Mutating a minibinder against an Acidobacteriota response regulatory protein

The target is a response regulatory domain-containing protein from an Acidobacteriota bacterium.

Target sequence: MTETIAILVLDQDDPLTAKRVTEAIDEYQSVVIPCSSPEAILSTIQHKTVDVVILNLQQPFEKAFRLLSAIKATATQAEVIFVSRFDDETLWIWMEAIQRGAYEFLPKPLDLRELKRILIEVTEHHHPLKLRKLPPAPETSRRPPPGGGQSSFSQFRRF

Starting binder sequence: MSYELRRKARFLAFMYLYALYKAGVEVSEEEAEEYAEAIEEGNPEKIEEAYEVLKRIFEERGDEEAVEFLKNTYEEIMELA

Co-folded model of the target and the binder:
């Protein structure tokens, strides 16, 4: 039985999303698999235990929601997190995603502390033994976190 | 508060804060954290405020499924708060 947090990422709009997810969870043993299509997601969950699927939510939204349904039907322990830019439809789409069974909706730009908290939450609930911390990376490869300004609510400030 | 309920409370908190933002209500980052924490800890006054604001928004949109979902979420949180 693996002790590795398995995360799939599908974001055809931003090739860096998988890297940011990796950075968010880099204190834990994890594998983050960037996928290029909904078919790649569904193929992977058929033969690999996956803890989290991160999906960029974009039009047409019905395709994204059908993928959500297929994931939940196939891998009942996998949680789906949508990520999306804020826009005028964000409130409605957020509500729809949650009603259809998404675990969470995160606005872009991604708050890595919030993403980490959510990934730990899901993992603790389903597979807590995967939450063993790795030794920290050398300081030259890590940015120290600044104080403040990293709560999920920072996207609601006006400038 | 259970895993599922905590998730629902966090959802309600974020939706409420986003609704305030879209309405042009100025909320400081500190106030936003206070509101979210209060909802996630089960403060009934803040949970009811969030529910009523969101319910009205989705009623005006004619989204009956969302209104029912919000009602069920509110009732579950309040029964265990």
């Amino acid at each position: 039985m693996t002790e590795t947090i398995a995360i799939l990422v599908l974001d055809q709009d931003d090739p860096l999303t998988a890297k940011r997810v990796t950075e968010a969870i880099d204190e834990y043993q994890s594998v983050v698999i960037p996928c290029s299509s909904p078919e790649a997601i569904l193929s992977t969950i058929q033969h690999k235990t996956v803890d989290v699927v991160i999906l960029n939510l974009q039009q047409p939204f019905e395709k994204a929601f059908r993928l959500l349904s297929a994931i939940k039907a196939t891998a009942t322990q996998a949680e789906v997190i949508f990520v999306s830019r804020f826009d005028d439809e964000t409130l409605w789409i957020w509500m729809e995603a949650i009603q259809r069974g998404a675990y969470e909706f995160l606005p872009k730009p991604l708050d890595l502390r919030e993403l980490k908290r959510i990934l730990i939450e899901v993992t603790e609930h389903h597979h807590p033994l995967k939450l063993r911390k790795l030794p920290p990376a050398p300081e030259t490869s890590r940015r120290p976190p600044p104080g403040g300004g990293q709560s999920s609510f920072s996207q609601f400030r006006r400038f | 508060m259970s895993y599922e309920l905590r998730r629902k409370a966090r959802f309600l908190a974020f939706m409420y804060l986003y609704a305030l933002y879209k309405a042009g209500v100025e909320v400081s980052e500190e106030e936003a954290e206070e509101y979210a924490e209060a909802i996630e800890e089960g403060n009934p006054e803040k949970i009811e405020e969030a529910y009523e604001v969101l319910k009205r928004i989705f009623e005006e949109r004619g989204d009956e499924e969302a209104v029912e979902f919000l009602k069920n979420t509110y009732e579950e949180i309040m029964e265990l708060a």

All structures and effects on binding described here come from computation, not from experiment.

The first mutant is F14Y+R61M. In the binder, F14 on helix 1 rests against target W94, S152 and F153, and R61 on helix 3 lies against target W92. Predicted affinity is essentially unchanged, so the starting design remains the parent sequence. Y14 gains a hydrogen bond to target E114, while M61 only grazes target W92 and binder I57 loses that ring. The gains and losses may cancel.

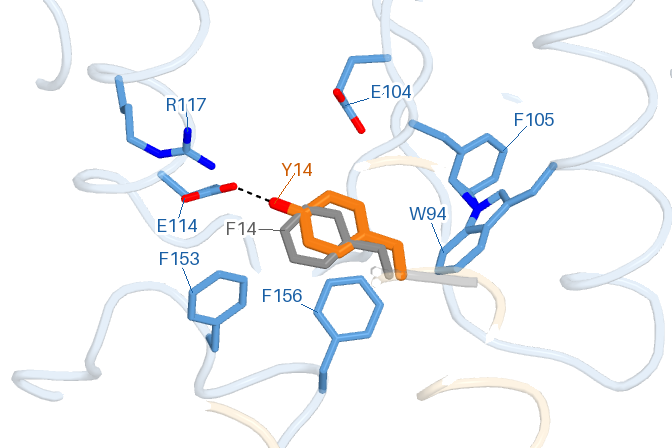
F14Y near target W94, E114 and F153, with the old side chain gray, the new one orange and target residues blue. Dashes in these pictures mark polar contacts in a single prediction; the text goes by what most predictions agree on, which may be fewer bonds.

In R7V+A32L+A66T, the original R7 hydrogen-bonds to the backbone of target A102 and Y103, A32 on helix 2 brushes target F153, and A66 on helix 4 meets target M95. Predicted affinity decreases sharply, and the mutant is dropped. It cannot be placed reliably on the target, so its contacts are unknown. Valine's side chain cannot supply arginine's hydrogen bonds, which is one plausible cause.

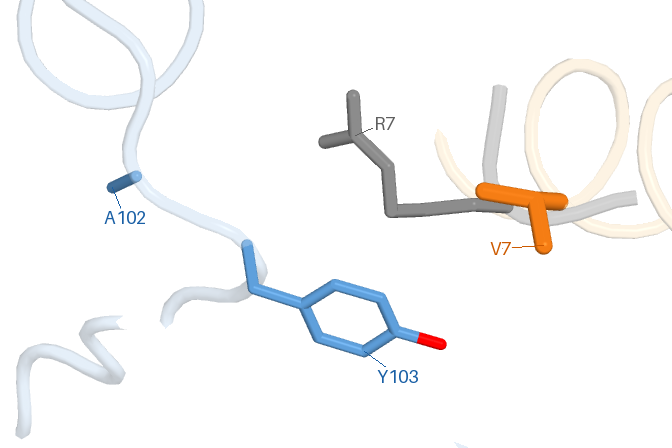
R7V overlaid on the parent's pose, beside target A102 and Y103.

E48R+A66S changes E48, a helix 3 residue with no stable target contact, and the alanine against target M95. This mutant is predicted to bind better and becomes the parent sequence. S66 stays against target M95 and adds a hydrogen bond to target Q99, and binder Y3 gains one to target Y103. A small hydroxyl seems to suit position 66, although R48, still without a partner, could contribute indirectly.

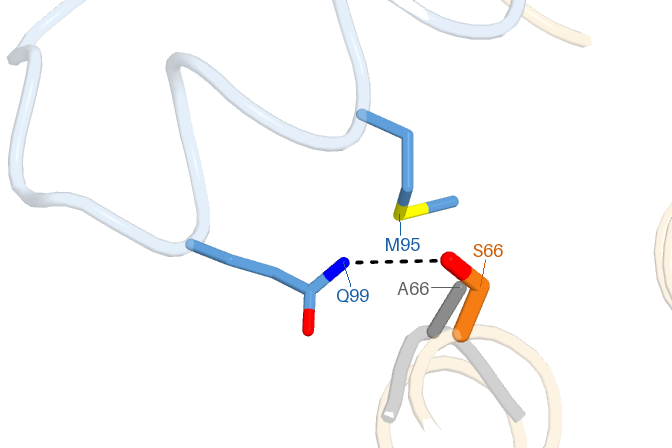
A66S with target M95 and Q99.

Y3H+M15S+K22Y runs along helix 1. Y3 contacts target Y103, E121 and H125, M15 sits among target L91, W94 and M95, and K22 forms a salt bridge with target D88. The combination is predicted to be harmful and is not kept. H3 preserves the tyrosine's contacts, S15 hardly reaches the target, and Y22 leans on target D88 and W92. Lost nonpolar contact and the lost charge pair may matter together, but no single mutation can be blamed.

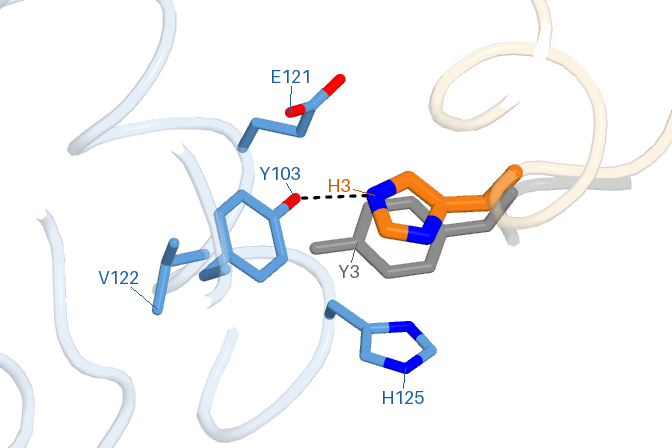
Y3H among target Y103, E121 and H125.

Next is E33D+L54I+E65D, spread over helices 2, 3 and 4. E33 lies against target S151, while L54 and E65 only skim target L91 and Q99, respectively. The mutations are predicted to destabilize the complex greatly, and the parent sequence stays. All three contacts fade, and binder M15, Y18 and I57 lose target W94, T90 and W92, respectively. The helices may have shifted, but the contacts do not explain so large a penalty for such conservative changes.

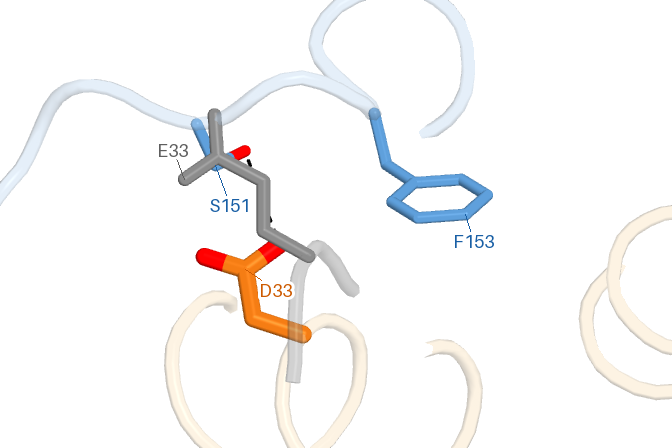
E33D beside target S151 and F153.

F14K+Y18F+K22Y returns to helix 1. F14 touches target W94, P107, F153 and F156. Y18 nestles among target F86, T90, L91, W94 and F156 and hydrogen-bonds to the backbone of target D87, while K22 pairs with target D88. Predicted affinity increases, and all three mutations enter the parent sequence. K14 retains target W94, forms a salt bridge with target E104 and hydrogen-bonds to the backbone of target F105. F18 keeps most of the ring contacts, and Y22 takes over the bond to target D87. Lysine plausibly fits because its carbon chain covers nonpolar surface while its tip reaches an acid, though its share of the gain is not isolated.

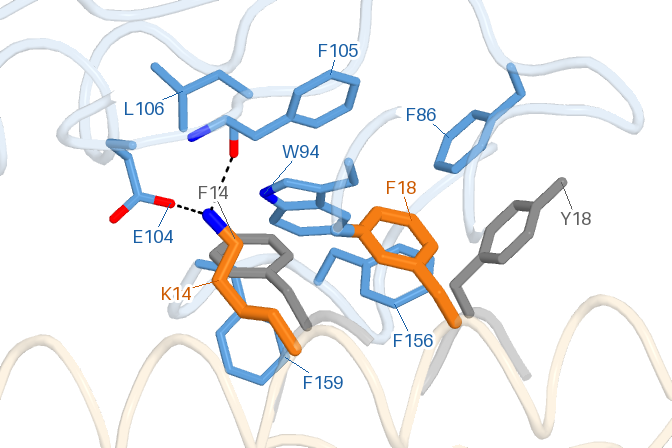
Y18F and F14K with target F86, W94, E104, F105 and F156.

In E40W+F69Q, E40 on helix 2 has no lasting partner, whereas F69 on helix 4 covers target M95, I98 and Q99. The mutant is predicted to bind far worse and is discarded. Q69 loses target I98, binder S66 loses its hydrogen bond to target Q99, and W40 merely brushes target E121. A polar amide is probably a poor substitute for a ring on this largely hydrophobic patch.

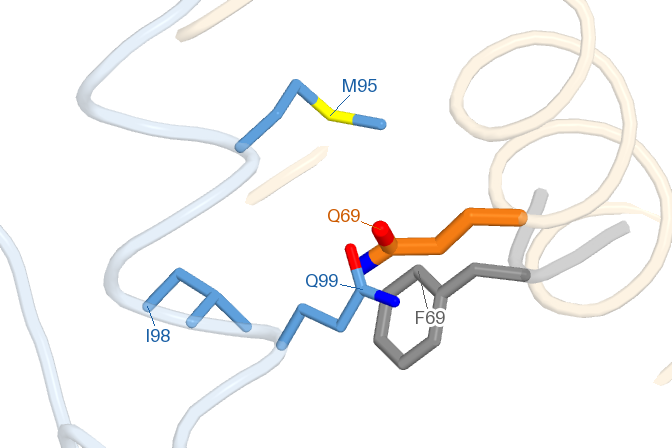
F69Q against target M95, I98 and Q99.

A32Q+E33W+S66Y alters two helix 2 residues with little or no target contact, along with the serine that meets target M95 and Q99. Predicted affinity decreases, so the parent sequence is retained. Y66 spreads over target W92, M95, E96 and Q99 and hydrogen-bonds to that glutamate, while Q32 and W33 engage little. The added contacts do not account for the decline, though three larger side chains might strain the binder's own packing.

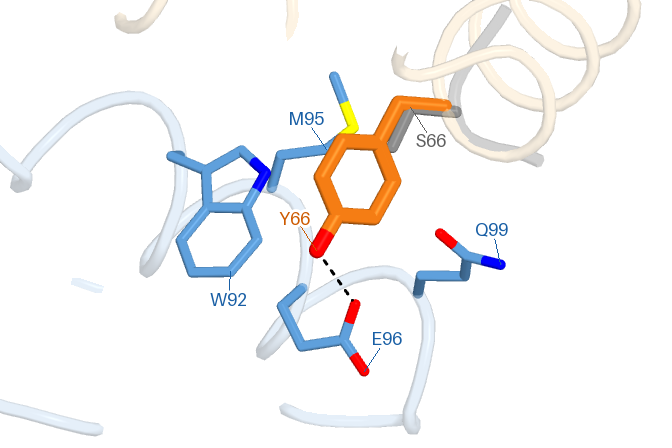
S66Y with target W92, M95, E96 and Q99.

L17Y+E29Y+E37Y introduces tyrosines on helices 1 and 2. L17 touches target F156 and F159, E29 forms a salt bridge with target R157, and E37 has no regular partner. The set is predicted to be harmless but brings no gain, and it is not adopted. Y17 keeps target F156, Y29 meets target S154, and Y37 stays free. The salt bridge appears dispensable, or else is offset by new packing.

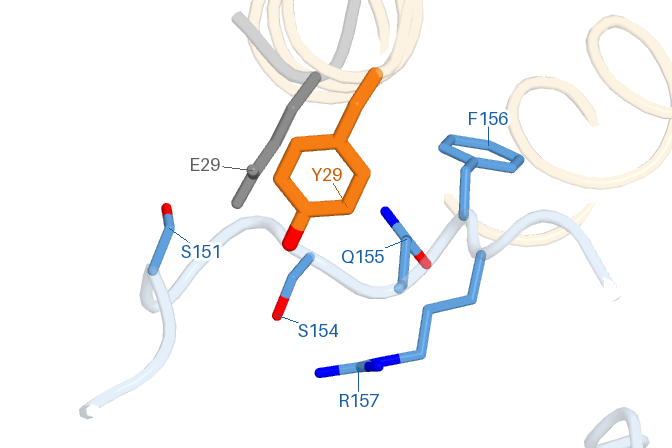
E29Y near target S154, F156 and R157.

With Y21W+F58I, the residues replaced are Y21 on helix 1, which skims target Q155 and F156, and F58 on helix 3, which rests on target W92 and M95. The pair is predicted to destabilize the complex and is set aside. W21 gains target F86 and F153, but binder I58, S66 and L70 all lack the former contact with target M95. Uncovering that methionine likely costs more than the tryptophan returns.

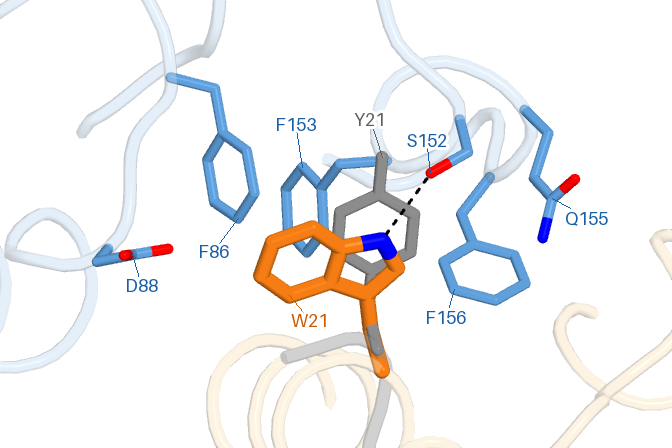
Y21W among target F86, F153, Q155 and F156.

Y3H+Y35I replaces the tyrosine against target Y103, E121 and H125, and a helix 2 tyrosine with no persistent target contact. It is predicted to be helpful and becomes the parent sequence. H3 reproduces the old contacts, including the hydrogen bond to target Y103, and I35 remains off the interface. The contacts offer no clear reason for the gain. Y3H also appeared in a losing combination, a reminder that a group's result does not describe each member.

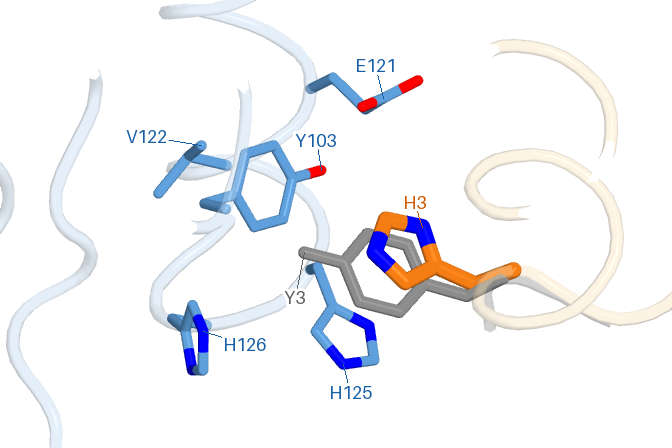
Y3H beside target Y103, E121, H125 and H126.

In Y22H+F58V, Y22 starts against target D88, and F58 spans target L91, W92 and M95. Predicted affinity decreases steeply, and neither mutation is kept. H22 still meets target D88, but V58 reaches only target W92, and binder L70 again loses target M95. As with isoleucine, a shorter branched side chain seems unable to fill the phenylalanine's space.

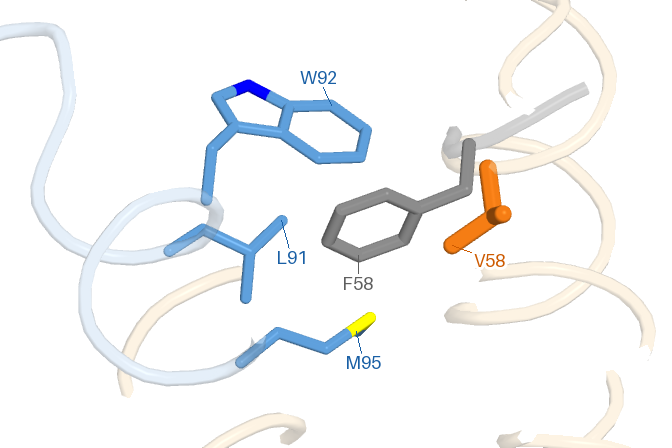
F58V with target L91, W92 and M95.

F11Y+E26D involves F11 on helix 1, seated against target M95, I98 and F105, and the loop residue E26, which grazes target R157. This mutant is predicted to bind worse, leaving the parent sequence in place. Y11 holds only target I98, and D26 has no stable contact. The added hydroxyl is probably hard to accommodate on a nonpolar surface and displaces the ring.

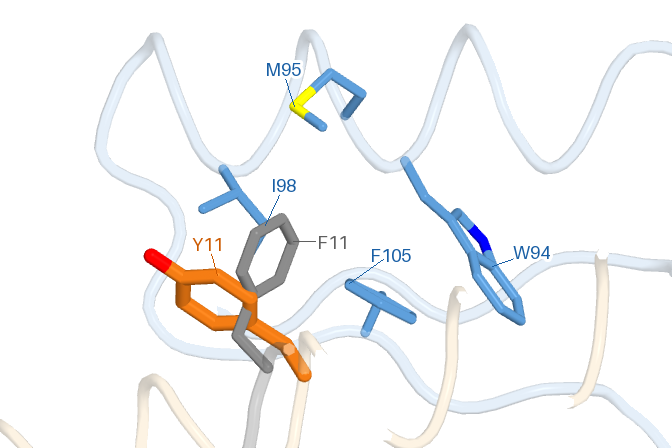
F11Y among target W94, M95, I98 and F105.

M15S+A81I changes the methionine lying against target L91, W94, M95 and F105, and the binder's C-terminal alanine, which has no steady partner. Predicted affinity stays about level, and the parent sequence is unchanged. S15 hydrogen-bonds to target W94, while binder F11 and F18 pick up target W94 and F105, respectively, and I81 stays free. These adjustments may make up for the lost packing. The earlier M15S mutant, built on a different parent, lacked this hydrogen bond.

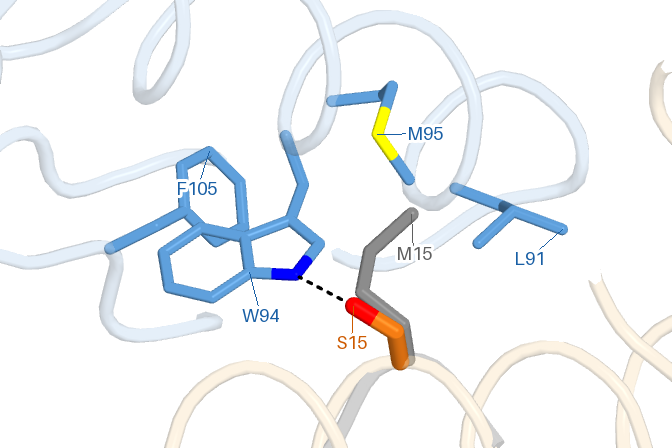
M15S with target L91, W94, M95 and F105.

V27I+E33A+A81I combines that terminal mutation with changes to V27, a loop residue lightly touching target F156 and R157, and E33, now only brushing target S151 and F153. Together they are predicted to stabilize the complex, and all join the parent sequence. I27 settles against target F156, while A33 and I81 make no lasting contact. Isoleucine's extra carbon may improve the fit against that ring, though the other mutations could share the credit.

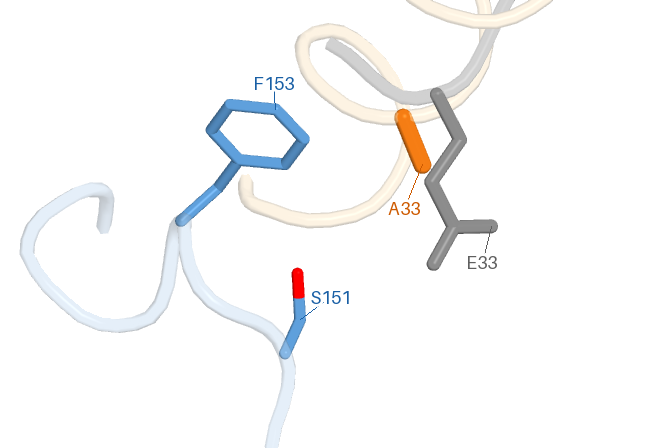
E33A near target S151 and F153.

In F18N+Y21F+L70Y, F18 contacts target F86, T90 and L91, Y21 contacts target F86, Q155 and F156, and L70 on helix 4 meets target M95. The mutant is predicted to bind much worse and is rejected. N18 retains only target F86, F21 only target F156, and Y70 stays on target M95. Putting a small polar residue into the hydrophobic site at position 18 is a likely cause, but it is not tested alone.

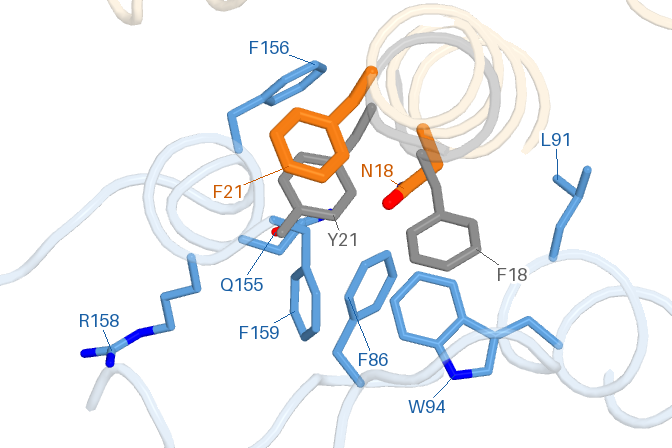
F18N and Y21F with target F86, L91, Q155 and F156.

R10K+E26R+E29D exchanges charged residues. R10 on helix 1 forms salt bridges with target E104 and E121, close to the like charge of target R117. E26 lies against target F159, and E29 skims target S151, F153 and F156. Predicted affinity decreases, so the parent sequence stands. K10 pairs with target E114 instead and remains near target R117, R26 disengages, and D29 meets target S154. Arginine's broad charged group may span the target's acids better than lysine's compact tip.

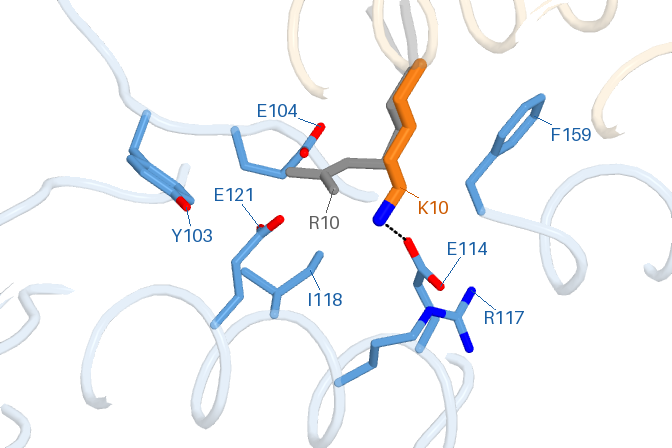
R10K among target E104, E114, R117 and E121.

E30Y+F58H+F69M alters the partnerless E30 on helix 2 and the two rings that together cover target L91, W92, M95, I98 and Q99. These mutations are predicted to be very harmful and are not carried forward. H58 keeps only target L91, M69 misses target I98 just as glutamine did, and Y30 finds no partner. The result is consistent with both sites preferring a large, nonpolar ring.

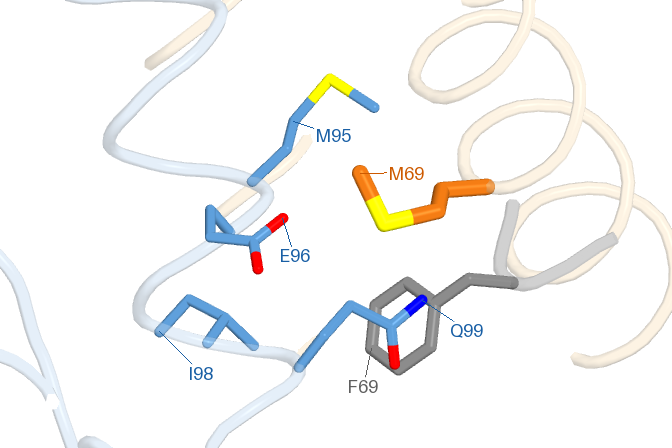
F69M beside target M95, E96, I98 and Q99.

E30Q+E65G removes two acids, E30 with no stable target contact and E65 at the edge of target Q99. Predicted affinity is about the same, and the parent sequence is kept. Q30 remains free and G65 still grazes target Q99, suggesting that neither original side chain contributes much here.

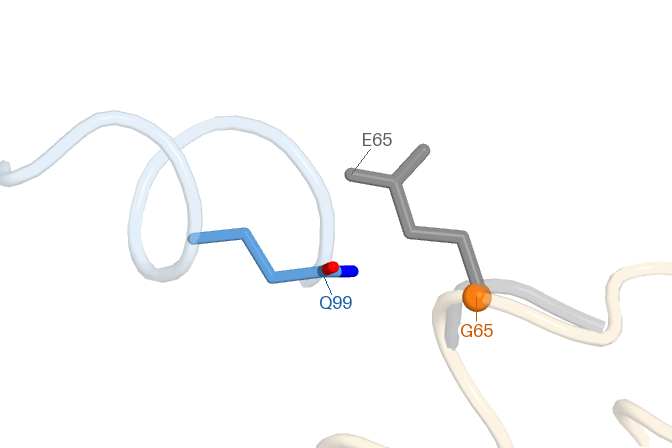
E65G next to target Q99.

The best design overall is the parent sequence established by V27I+E33A+A81I. It carries Y3H+F14K+Y18F+K22Y+V27I+E33A+Y35I+E48R+A66S+A81I, has a confidently modelled interface, and is predicted to bind far better than the starting design.

Final binder sequence: MSHELRRKARFLAKMYLFALYYAGVEISEEEAAEIAEAIEEGNPEKIREAYEVLKRIFEERGDEESVEFLKNTYEEIMELI

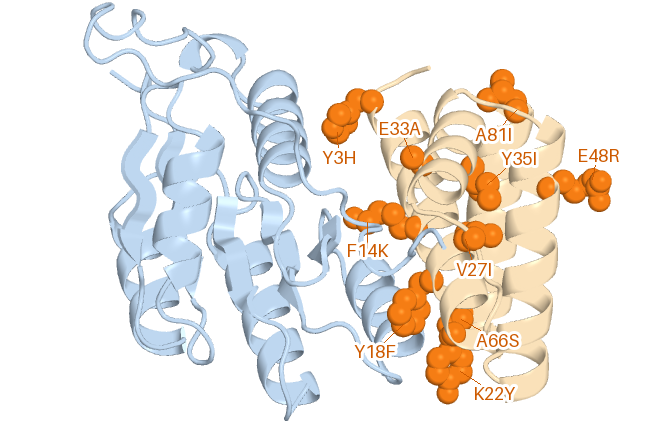
The whole final complex, with the target pale blue, the binder pale orange and side chains that differ from the start as orange spheres.

The predictions favor a binder that covers the target's hydrophobic helix face at L91, W92, W94, M95 and I98, together with nearby F86 and F105. Phenylalanines at binder positions 11, 18, 58 and 69 carry this surface, supported by M15, I57 and L70. Every mutant that replaces one of those phenylalanines has lower predicted affinity, although each also carries other mutations. Binder L17, I27, A32 and A36 provide a further nonpolar surface for target F153 and F156.

Around that core, the predictions favor polar side chains with specific partners. Binder H3 and R7 hydrogen-bond around target Y103, R10 bridges target E104 and E121, and K14 reaches target E104 and the F105 backbone. A small serine at binder position 66 bonds to target Q99 while staying against target M95.

The predictions argue against shrinking the core rings or making them more polar, uncovering target M95, and replacing the binder's arginines at positions 7 and 10. They also discourage enlarging binder positions 32 and 66 together, since extra contacts there do not ensure higher predicted affinity.